Q: The target is the Arabidopsis Costars family protein At4g33640, with this sequence: MNVDEEIQKLEEEIHRLGSRQTDGSYKVTFGVLFNDDRCANIFEALVGTLRAAKKRKIVAFEGELLLQGVHDKVEITLRPTPPPPQAAAATAASS

The starting design is an 86-residue minibinder: SLQDEKRKKQLTEILEYIKGVLEIVIKKGLPIPKNYIRSVEEMIKVAKEFREESKSEEFKKFLEDSIEQLEDIVEAAEKIKKKQNN

Predicted structure:
């Protein structure tokens, strides 16, 4: 899986495990993400994927090193994404 | 550099934590924590990235020593996990 695919999967998992904020961002702690069994099967190196996503400004978190047991409560923030096309588009095509 | 010093401090603290967990596992006969080996392996990968980025031979030597210690810890933990059959 390439870095772009890993980051897309990371976004999906943060949406699943995290909490949506009023500004459309999502927040999840590192411990929740790292210890999730599905994430463990998806990401060979979750910390590497997080660092790549941070470099691209897709996520934000404090520090450079995240270790289970030490950094479990470090918060990962996923940038807001535009809302998907509305049901208004479906209304325009409604039967 | 200032970045290298911060990384050195963080890695020192992390290595102490990792060793401490393994010592408790051995002393008390506890199972290896579910994600322990995976987390140590990820630290090895990050330490290797720091080594590639650094221009300090002193820090590279610290990283090489740290990587060796982490690799030894993974090997020891794998042997313990295999014996525990968990």
């Amino acid at each position: 899986m390439n870095v772009d695919e890993e980051i897309q999967k990371l976004e999906e998992e943060i949406h699943r495990l995290g909490s949506r904020q009023t500004d459309g961002s999502y927040k999840v702690t590192f411990g929740v993400l790292f210890n999730d069994d599905r994430c463990a099967n998806i990401f060979e190196a979750l910390v590497g994927t997080l660092r790549a996503a941070k470099k691209r400004k897709i996520v934000a978190f404090e520090g450079e090193l995240l270790l289970q047991g030490v950094h479990d409560k470090v918060e990962i923030t996923l940038r807001p994404t535009p809302p998907p096309p509305q049901a208004a588009a479906a209304t325009a095509a409604s039967s | 550099s200032l970045q290298d010093e911060k990384r050195k401090k963080q890695l020192t603290e992390i290595l102490e934590y990792i060793k401490g967990v393994l010592e408790i596992v051995i002393k008390k006969g506890l199972p290896i924590p579910k994600n322990y080996i995976r987390s140590v392996e990820e630290m090895i990968k990050v330490a290797k990235e720091f080594r590639e980025e650094s221009k300090s031979e002193e820090f590279k030597k610290f990283l090489e020593d740290s990587i060796e210690q982490l690799e030894d810890i993974v090997e020891a933990a794998e042997k313990i996990k295999k014996k525990q059959n968990n």

Where do they meet?

A: The site includes a hydrophobic target loop carrying Leu65, Leu67 and Val70, along with helical residues such as Phe34, Leu46 and Val47. Target Asp37, Arg51 and Glu64 supply charges. The binder faces this surface with its first two helices and the loop between them. Every structure and outcome discussed here is computed, not measured.

Q: What happens with p.Lys34Val and p.Arg38Trp in the binder?

A: The modelled interface deteriorates sharply. Originally, binder Lys34, in the loop, forms a salt bridge with target Asp37, while Arg38, in helix 2, hydrogen-bonds to the backbone of target Phe34 and rests against Phe34 and Ala40. The variant cannot be placed reliably, so its contacts are unknown, and neither substitution can be blamed alone.

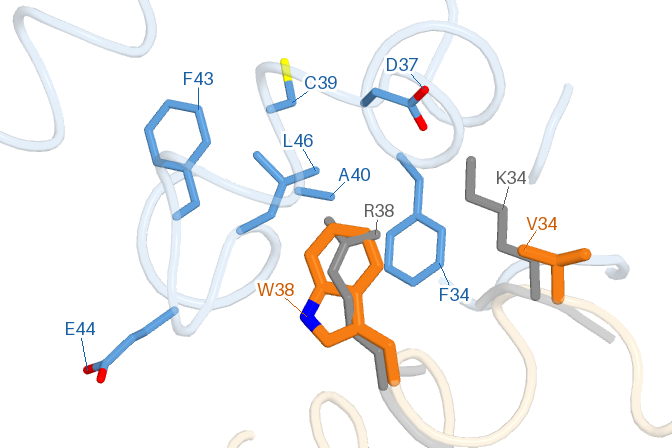
Binder p.Lys34Val and p.Arg38Trp, with old side chains gray, new ones orange, and target residues, including Phe34, Asp37 and Ala40, blue. Each close-up shows one of several predicted models, with close polar atoms joined by dashes; only those that persist from model to model count as bonds in the text.

Q: What about p.Ile14Leu with p.Phe50Asn?

A: That design is inferior by the score, so the start remains the running best. In helix 1, Leu14 keeps isoleucine's contacts with target Leu65, Leu67 and His71 and adds Val70. In helix 2, Asn50 trades the ring's packing against target Glu64 and Leu65 for a hydrogen bond to Arg51. Lost hydrophobic cover may outweigh those gains.

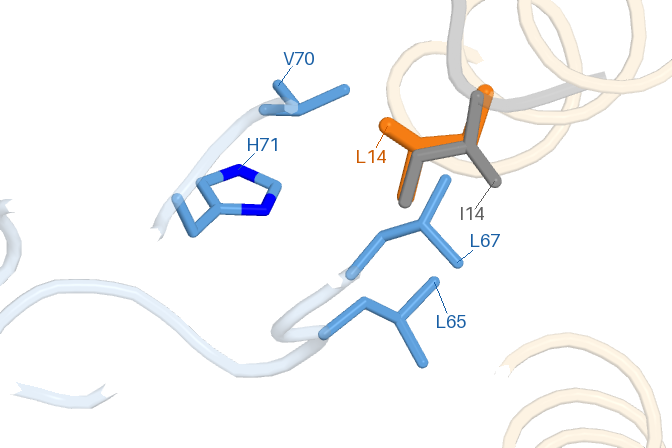
Binder p.Ile14Leu beside target Leu65, Leu67, Val70 and His71.

Q: How does p.Ser39Ala fare?

A: It is predicted to be helpful and joins the running best. Both side chains sit in helix 2 against target Phe34, but alanine probably suits an aromatic neighbour better, and it favors a helix. Binder Glu42 also gains contact with target Phe34, and binder Phe50 with target Arg51.

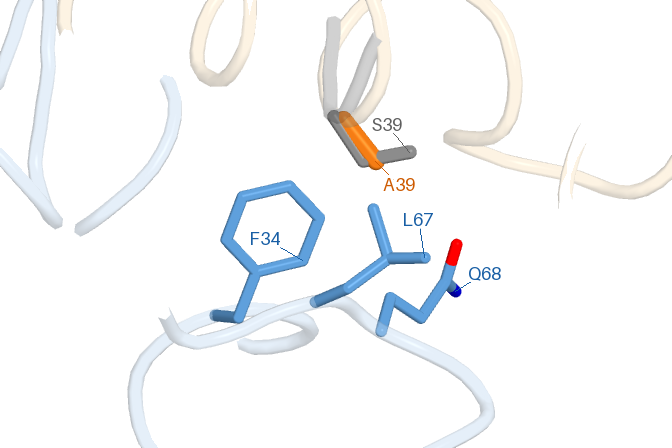
Binder p.Ser39Ala with target Phe34, Leu67 and Gln68.

Q: And p.Lys34Trp on that background?

A: The design is far inferior by the score. The binder's loop loses its salt bridge to target Asp37 and a backbone hydrogen bond to target Gln68. Tryptophan lies against target Asn35 instead, apparently a poor exchange for those polar links.

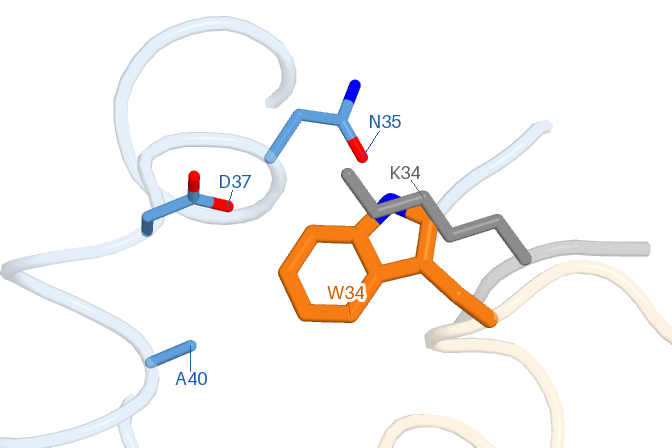
Binder p.Lys34Trp near target Asn35, Asp37 and Ala40.

Q: What does p.Tyr36Asn do?

A: It is predicted to be very harmful. Direct contacts hardly explain this, since either residue at this helix 2 position only grazes target Gln68. Binder Lys34 does lose its backbone hydrogen bond to that glutamine, so the tyrosine may support the neighbouring loop.

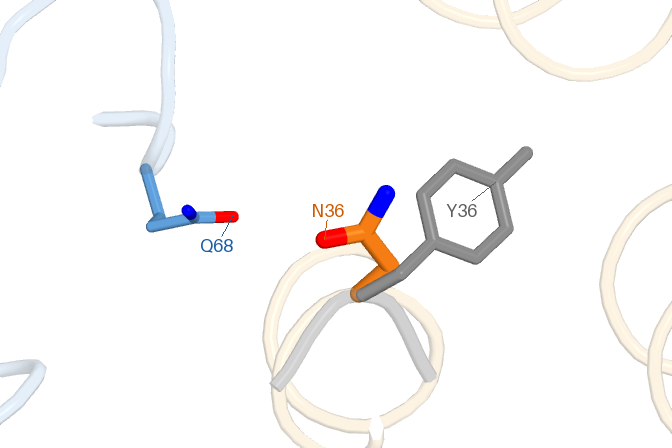
Binder p.Tyr36Asn beside target Gln68.

Q: Suppose p.Tyr36Gln comes with p.Val46Leu?

A: The modelled interface deteriorates greatly. Gln36 remains marginal to target Gln68. In helix 2, Leu46 keeps valine's contacts with target Arg51 and Leu65 but loses Val47, and binder Glu53 loses its salt bridge to target Lys55. Removing the tyrosine, enlarging the valine, or both could be responsible.

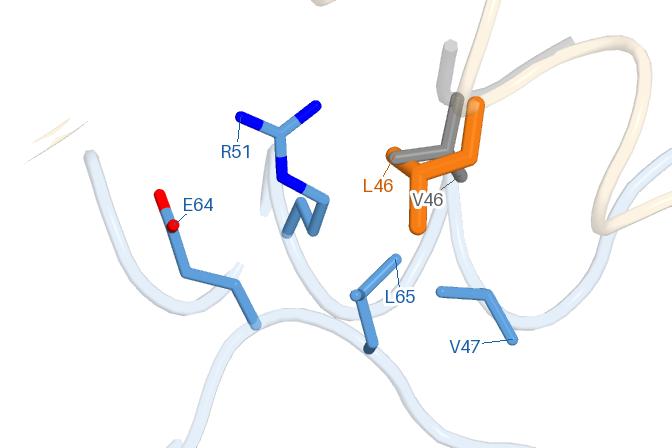
Binder p.Val46Leu among target Val47, Arg51, Glu64 and Leu65.

Q: How about p.Leu11Ala and p.Glu49His?

A: Together they are predicted to be harmful. Leu11, in helix 1, packs against target Leu65, which alanine scarcely reaches. Glu49, in helix 2, pairs with target Arg51, whereas the mostly neutral histidine only brushes it. A hydrophobic contact and a salt bridge fade together, so their costs cannot be separated.

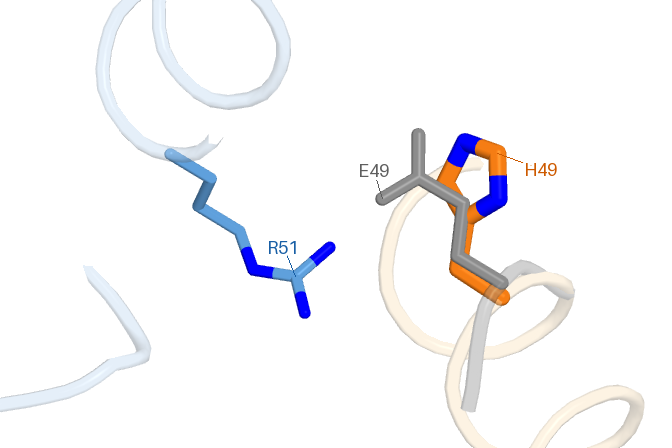
Binder p.Glu49His opposite target Arg51.

Q: What is the result of p.Arg38Asn alone?

A: By the score it is far inferior, and the model finds no dependable placement for the binder. Asparagine can donate hydrogen bonds, but is probably too short to reproduce arginine's reach to the target Phe34 backbone and its packing against Ala40.

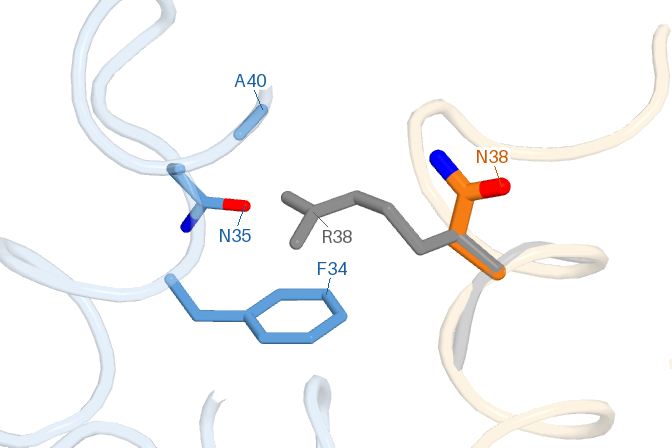
Binder p.Arg38Asn, overlaid on the earlier design's pose, with target Phe34, Asn35 and Ala40.

Q: And p.Gln3Arg with p.Gln10Glu?

A: The modelled interface improves, and both helix 1 substitutions are carried forward. The contacts do not explain why. Position 3 has no persistent target partner before or after, and position 10 goes from skimming target Glu64 and Leu65 to placing a negative charge near Glu64, which would normally be unfavorable.

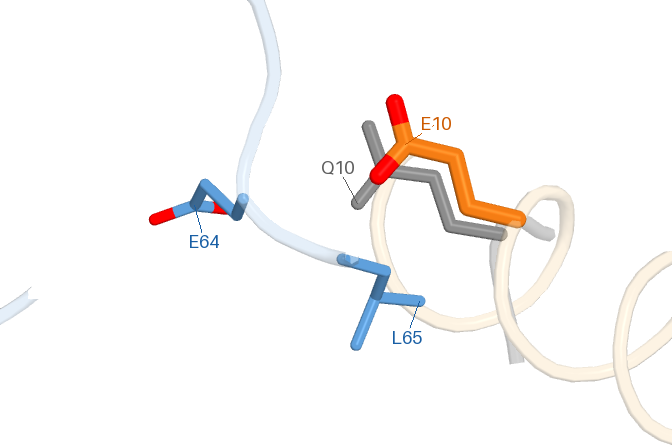
Binder p.Gln10Glu beside target Glu64 and Leu65.

Q: What follows from p.Arg38Phe plus p.Ala39Leu?

A: The pair is predicted to be severely harmful, leaving no trustworthy bound arrangement. Both original residues lie against target Phe34. Phenylalanine cannot supply arginine's side-chain hydrogen bond, and leucine may crowd the space that alanine fits, though its separate effect is unknown.

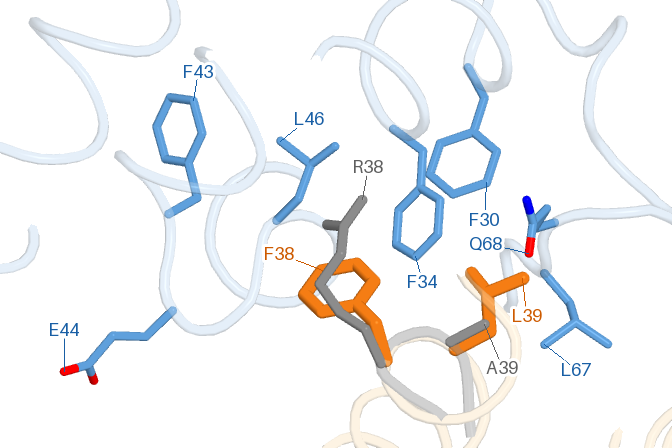
Binder p.Arg38Phe and p.Ala39Leu, overlaid on the earlier design's pose, with target residues including Phe34, Leu46 and Leu67.

Q: How do p.Arg7Tyr and p.Lys45His compare with the running best?

A: That design is far inferior by the score. Arg7, in helix 1, forms a salt bridge with target Glu64 despite lying near the positive Arg51; tyrosine only skims Glu64 and Leu65. In helix 2, His45 retains lysine's packing against target Ala45 but loses its hydrogen bond to the Glu44 backbone. The lost salt bridge is a plausible cause, though it is not isolated.

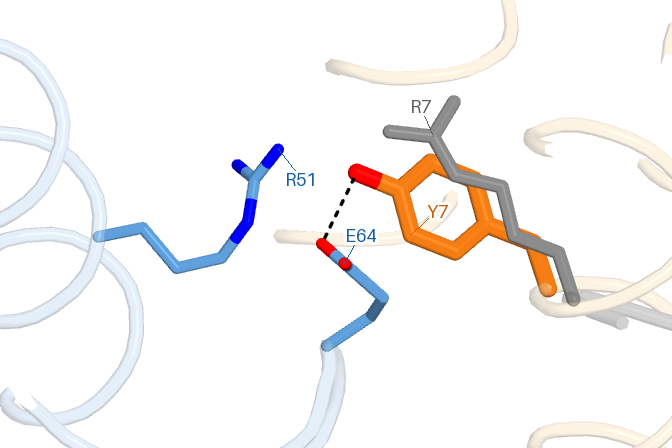
Binder p.Arg7Tyr with target Arg51 and Glu64.

Q: What about p.Arg38Ile?

A: The modelled interface deteriorates markedly. Isoleucine still touches target Phe34, but lacks arginine's hydrogen bond to that backbone and its contact with Ala40. Further along helix 2, binder Glu42 loses packing against target Leu46, and binder Val46 against target Val47. Hydrophobic contact at position 38 seems insufficient by itself.

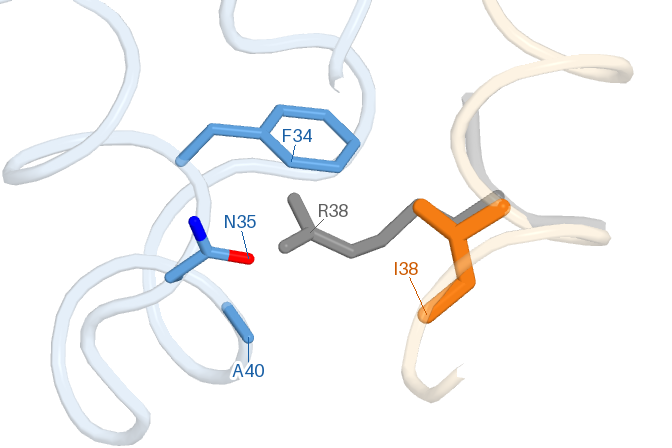
Binder p.Arg38Ile near target Phe34, Asn35 and Ala40.

Q: What does p.Asn35Gly do in the binder's loop?

A: It is predicted to be harmless, scoring about the same, and the running best is unchanged. The binder's asparagine packs against target Phe34 and hydrogen-bonds to target Asn35, while glycine makes only glancing contact with Phe34 and Gln68. Those interactions appear dispensable, or glycine's flexibility offsets their loss.

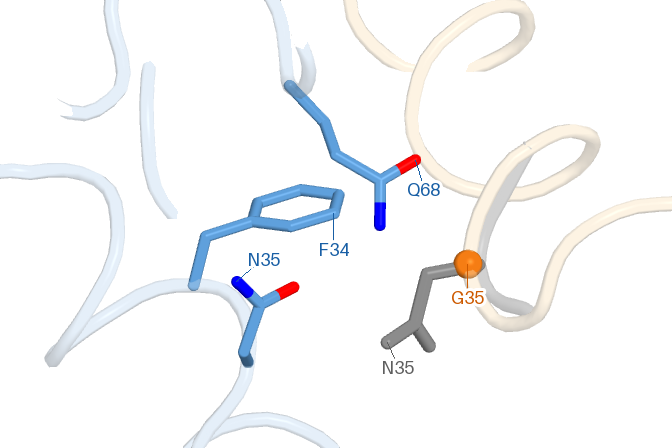
Binder p.Asn35Gly with target Phe34, Asn35 and Gln68.

Q: And p.Ile14Leu combined with p.Arg38Val?

A: This combination is far inferior by the score. Leu14 again adds target Val70 to its contacts, while Val38 keeps only the packing against target Phe34. The resemblance to p.Arg38Ile suggests that losing arginine is the main cost, although leucine may contribute.

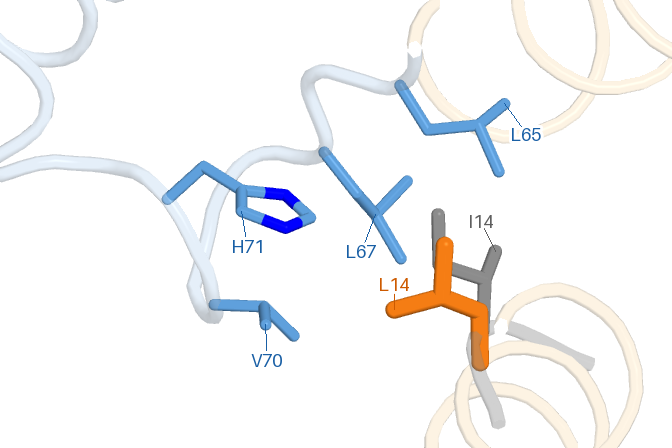
Binder p.Ile14Leu among target Leu65, Leu67, Val70 and His71.

Q: What happens with p.Ile14Ala and p.Lys45Val?

A: The design is superior by the score and becomes the running best. Both positions actually lose contacts: Ala14 leaves target His71 and hardly reaches Leu65 and Leu67, while Val45 gives up target Glu44 and Ala45. However, binder Lys6 and Arg7 gain packing against target Glu64, and binder Glu10 meets target Gly63 and sheds its unfavorable charge contact with Glu64. A smaller residue 14 may let helix 1 settle against the target loop, but the gain belongs to the pair.

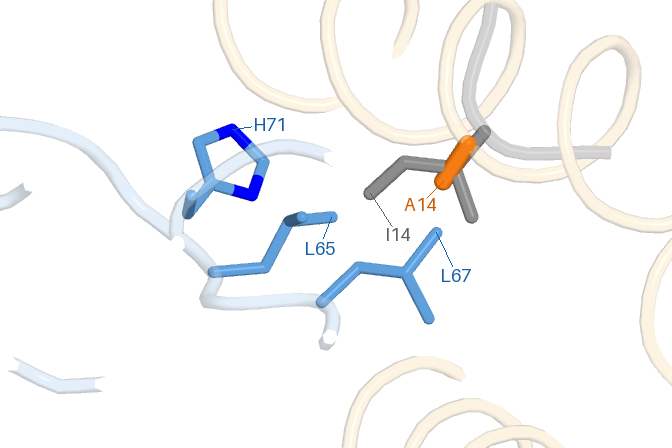
Binder p.Ile14Ala beside target Leu65, Leu67 and His71.

Q: How does p.Phe50Met with p.Glu57Pro fare?

A: The prediction is that they are very harmful. Phe50 contacts target Arg51, Glu64 and Leu65, whereas methionine keeps only Leu65. Position 57, in helix 3, has no stable target contact either way, but proline could disturb that helix. Binder Lys6 and Glu10 also lose contacts with the target loop. Either substitution could be the cause.

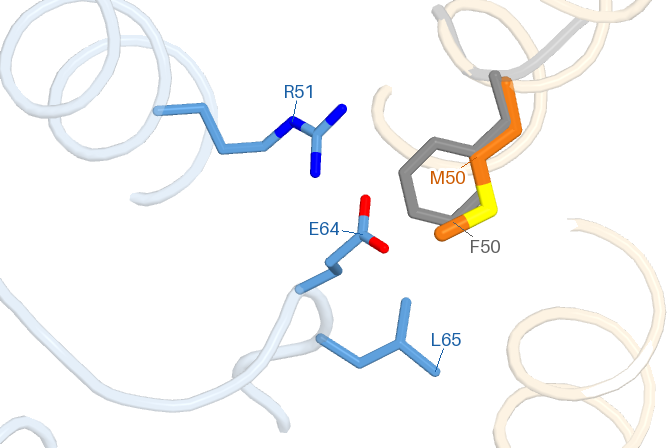
Binder p.Phe50Met with target Arg51, Glu64 and Leu65.

Q: What about p.Ala14Val?

A: The modelled interface deteriorates, so alanine stays. Valine restores packing against target Leu65 and Leu67, but binder Lys6 loses its packing against target Glu64, as does binder Glu10 against Gly63 and Glu64. This single substitution supports the inference that a small residue here lets the earlier turns of helix 1 fit better.

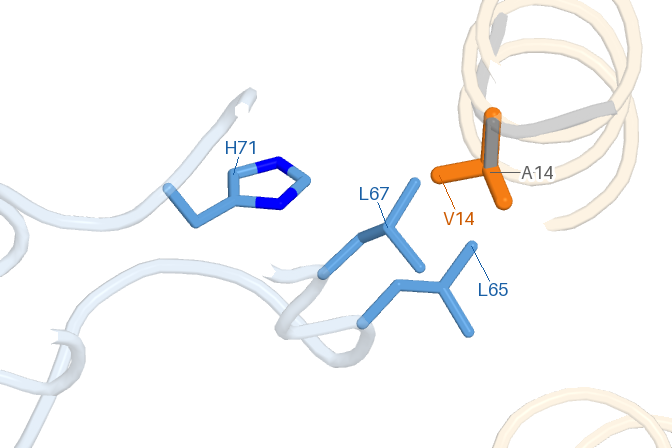
Binder p.Ala14Val near target Leu65, Leu67 and His71.

Q: And p.Arg38His?

A: It is far inferior by the score. Histidine rests against target Phe34 without arginine's backbone hydrogen bond or Ala40 contact, and binder Glu10 loses its hydrogen bond to the target Glu64 backbone. A polar ring apparently cannot replace arginine's length and positive charge.

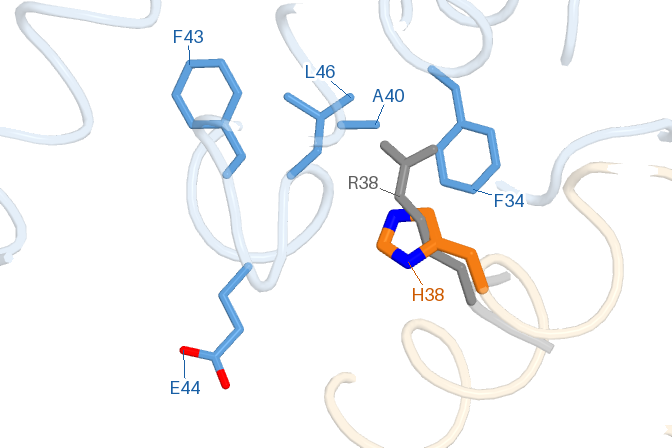
Binder p.Arg38His with target Phe34, Ala40, Phe43, Glu44 and Leu46.

Q: Which design is best overall?

A: The one carrying p.Gln3Arg, p.Gln10Glu, p.Ile14Ala, p.Ser39Ala and p.Lys45Val. It is far superior to the start by the score, and its interface is predicted with confidence.

Its sequence is: SLRDEKRKKELTEALEYIKGVLEIVIKKGLPIPKNYIRAVEEMIVVAKEFREESKSEEFKKFLEDSIEQLEDIVEAAEKIKKKQNN

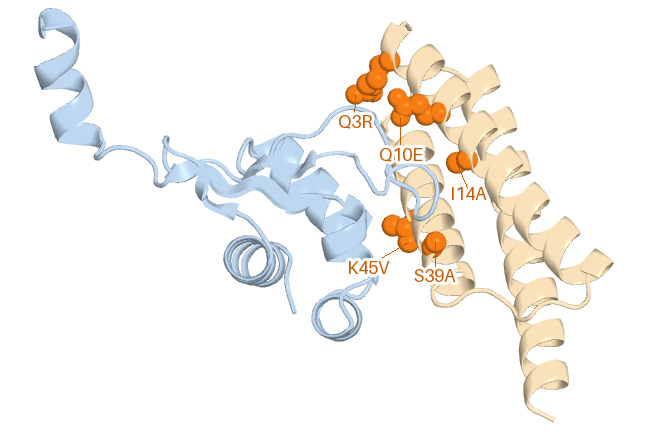
The whole final complex, with the target pale blue, the binder pale orange, and side chains that differ from the start as orange spheres.

Q: What does this target want from a binder?

A: Around target Phe34, the predictions favor a long hydrogen-bond donor, binder Arg38, next to a small nonpolar Ala39, with a positive Lys34 facing target Asp37. Binder Glu42 hydrogen-bonds to the backbone of target Leu46 and Val47, although no substitution tests it.

In the best model, binder Leu11, Tyr17, Ile18, Met43, Val46 and Phe50 give hydrophobic cover to the target loop around Leu65 and Leu67. A small Ala14 seems to help binder Glu10 approach that loop's backbone. Complementary charges complete the interface: binder Arg7 pairs with target Glu64, binder Glu49 and Glu53 with target Arg51, and Glu53 also with target Lys55.

The predictions argue against replacing binder Arg38, putting tryptophan at 34 or asparagine at 36, and enlarging Ala14. Less certainly, because the substitutions come in pairs, they favor keeping binder Arg7, Leu11, Val46, Glu49 and Phe50 and avoiding proline in helix 3. They favor the fit of the whole interface over extra packing at any one position.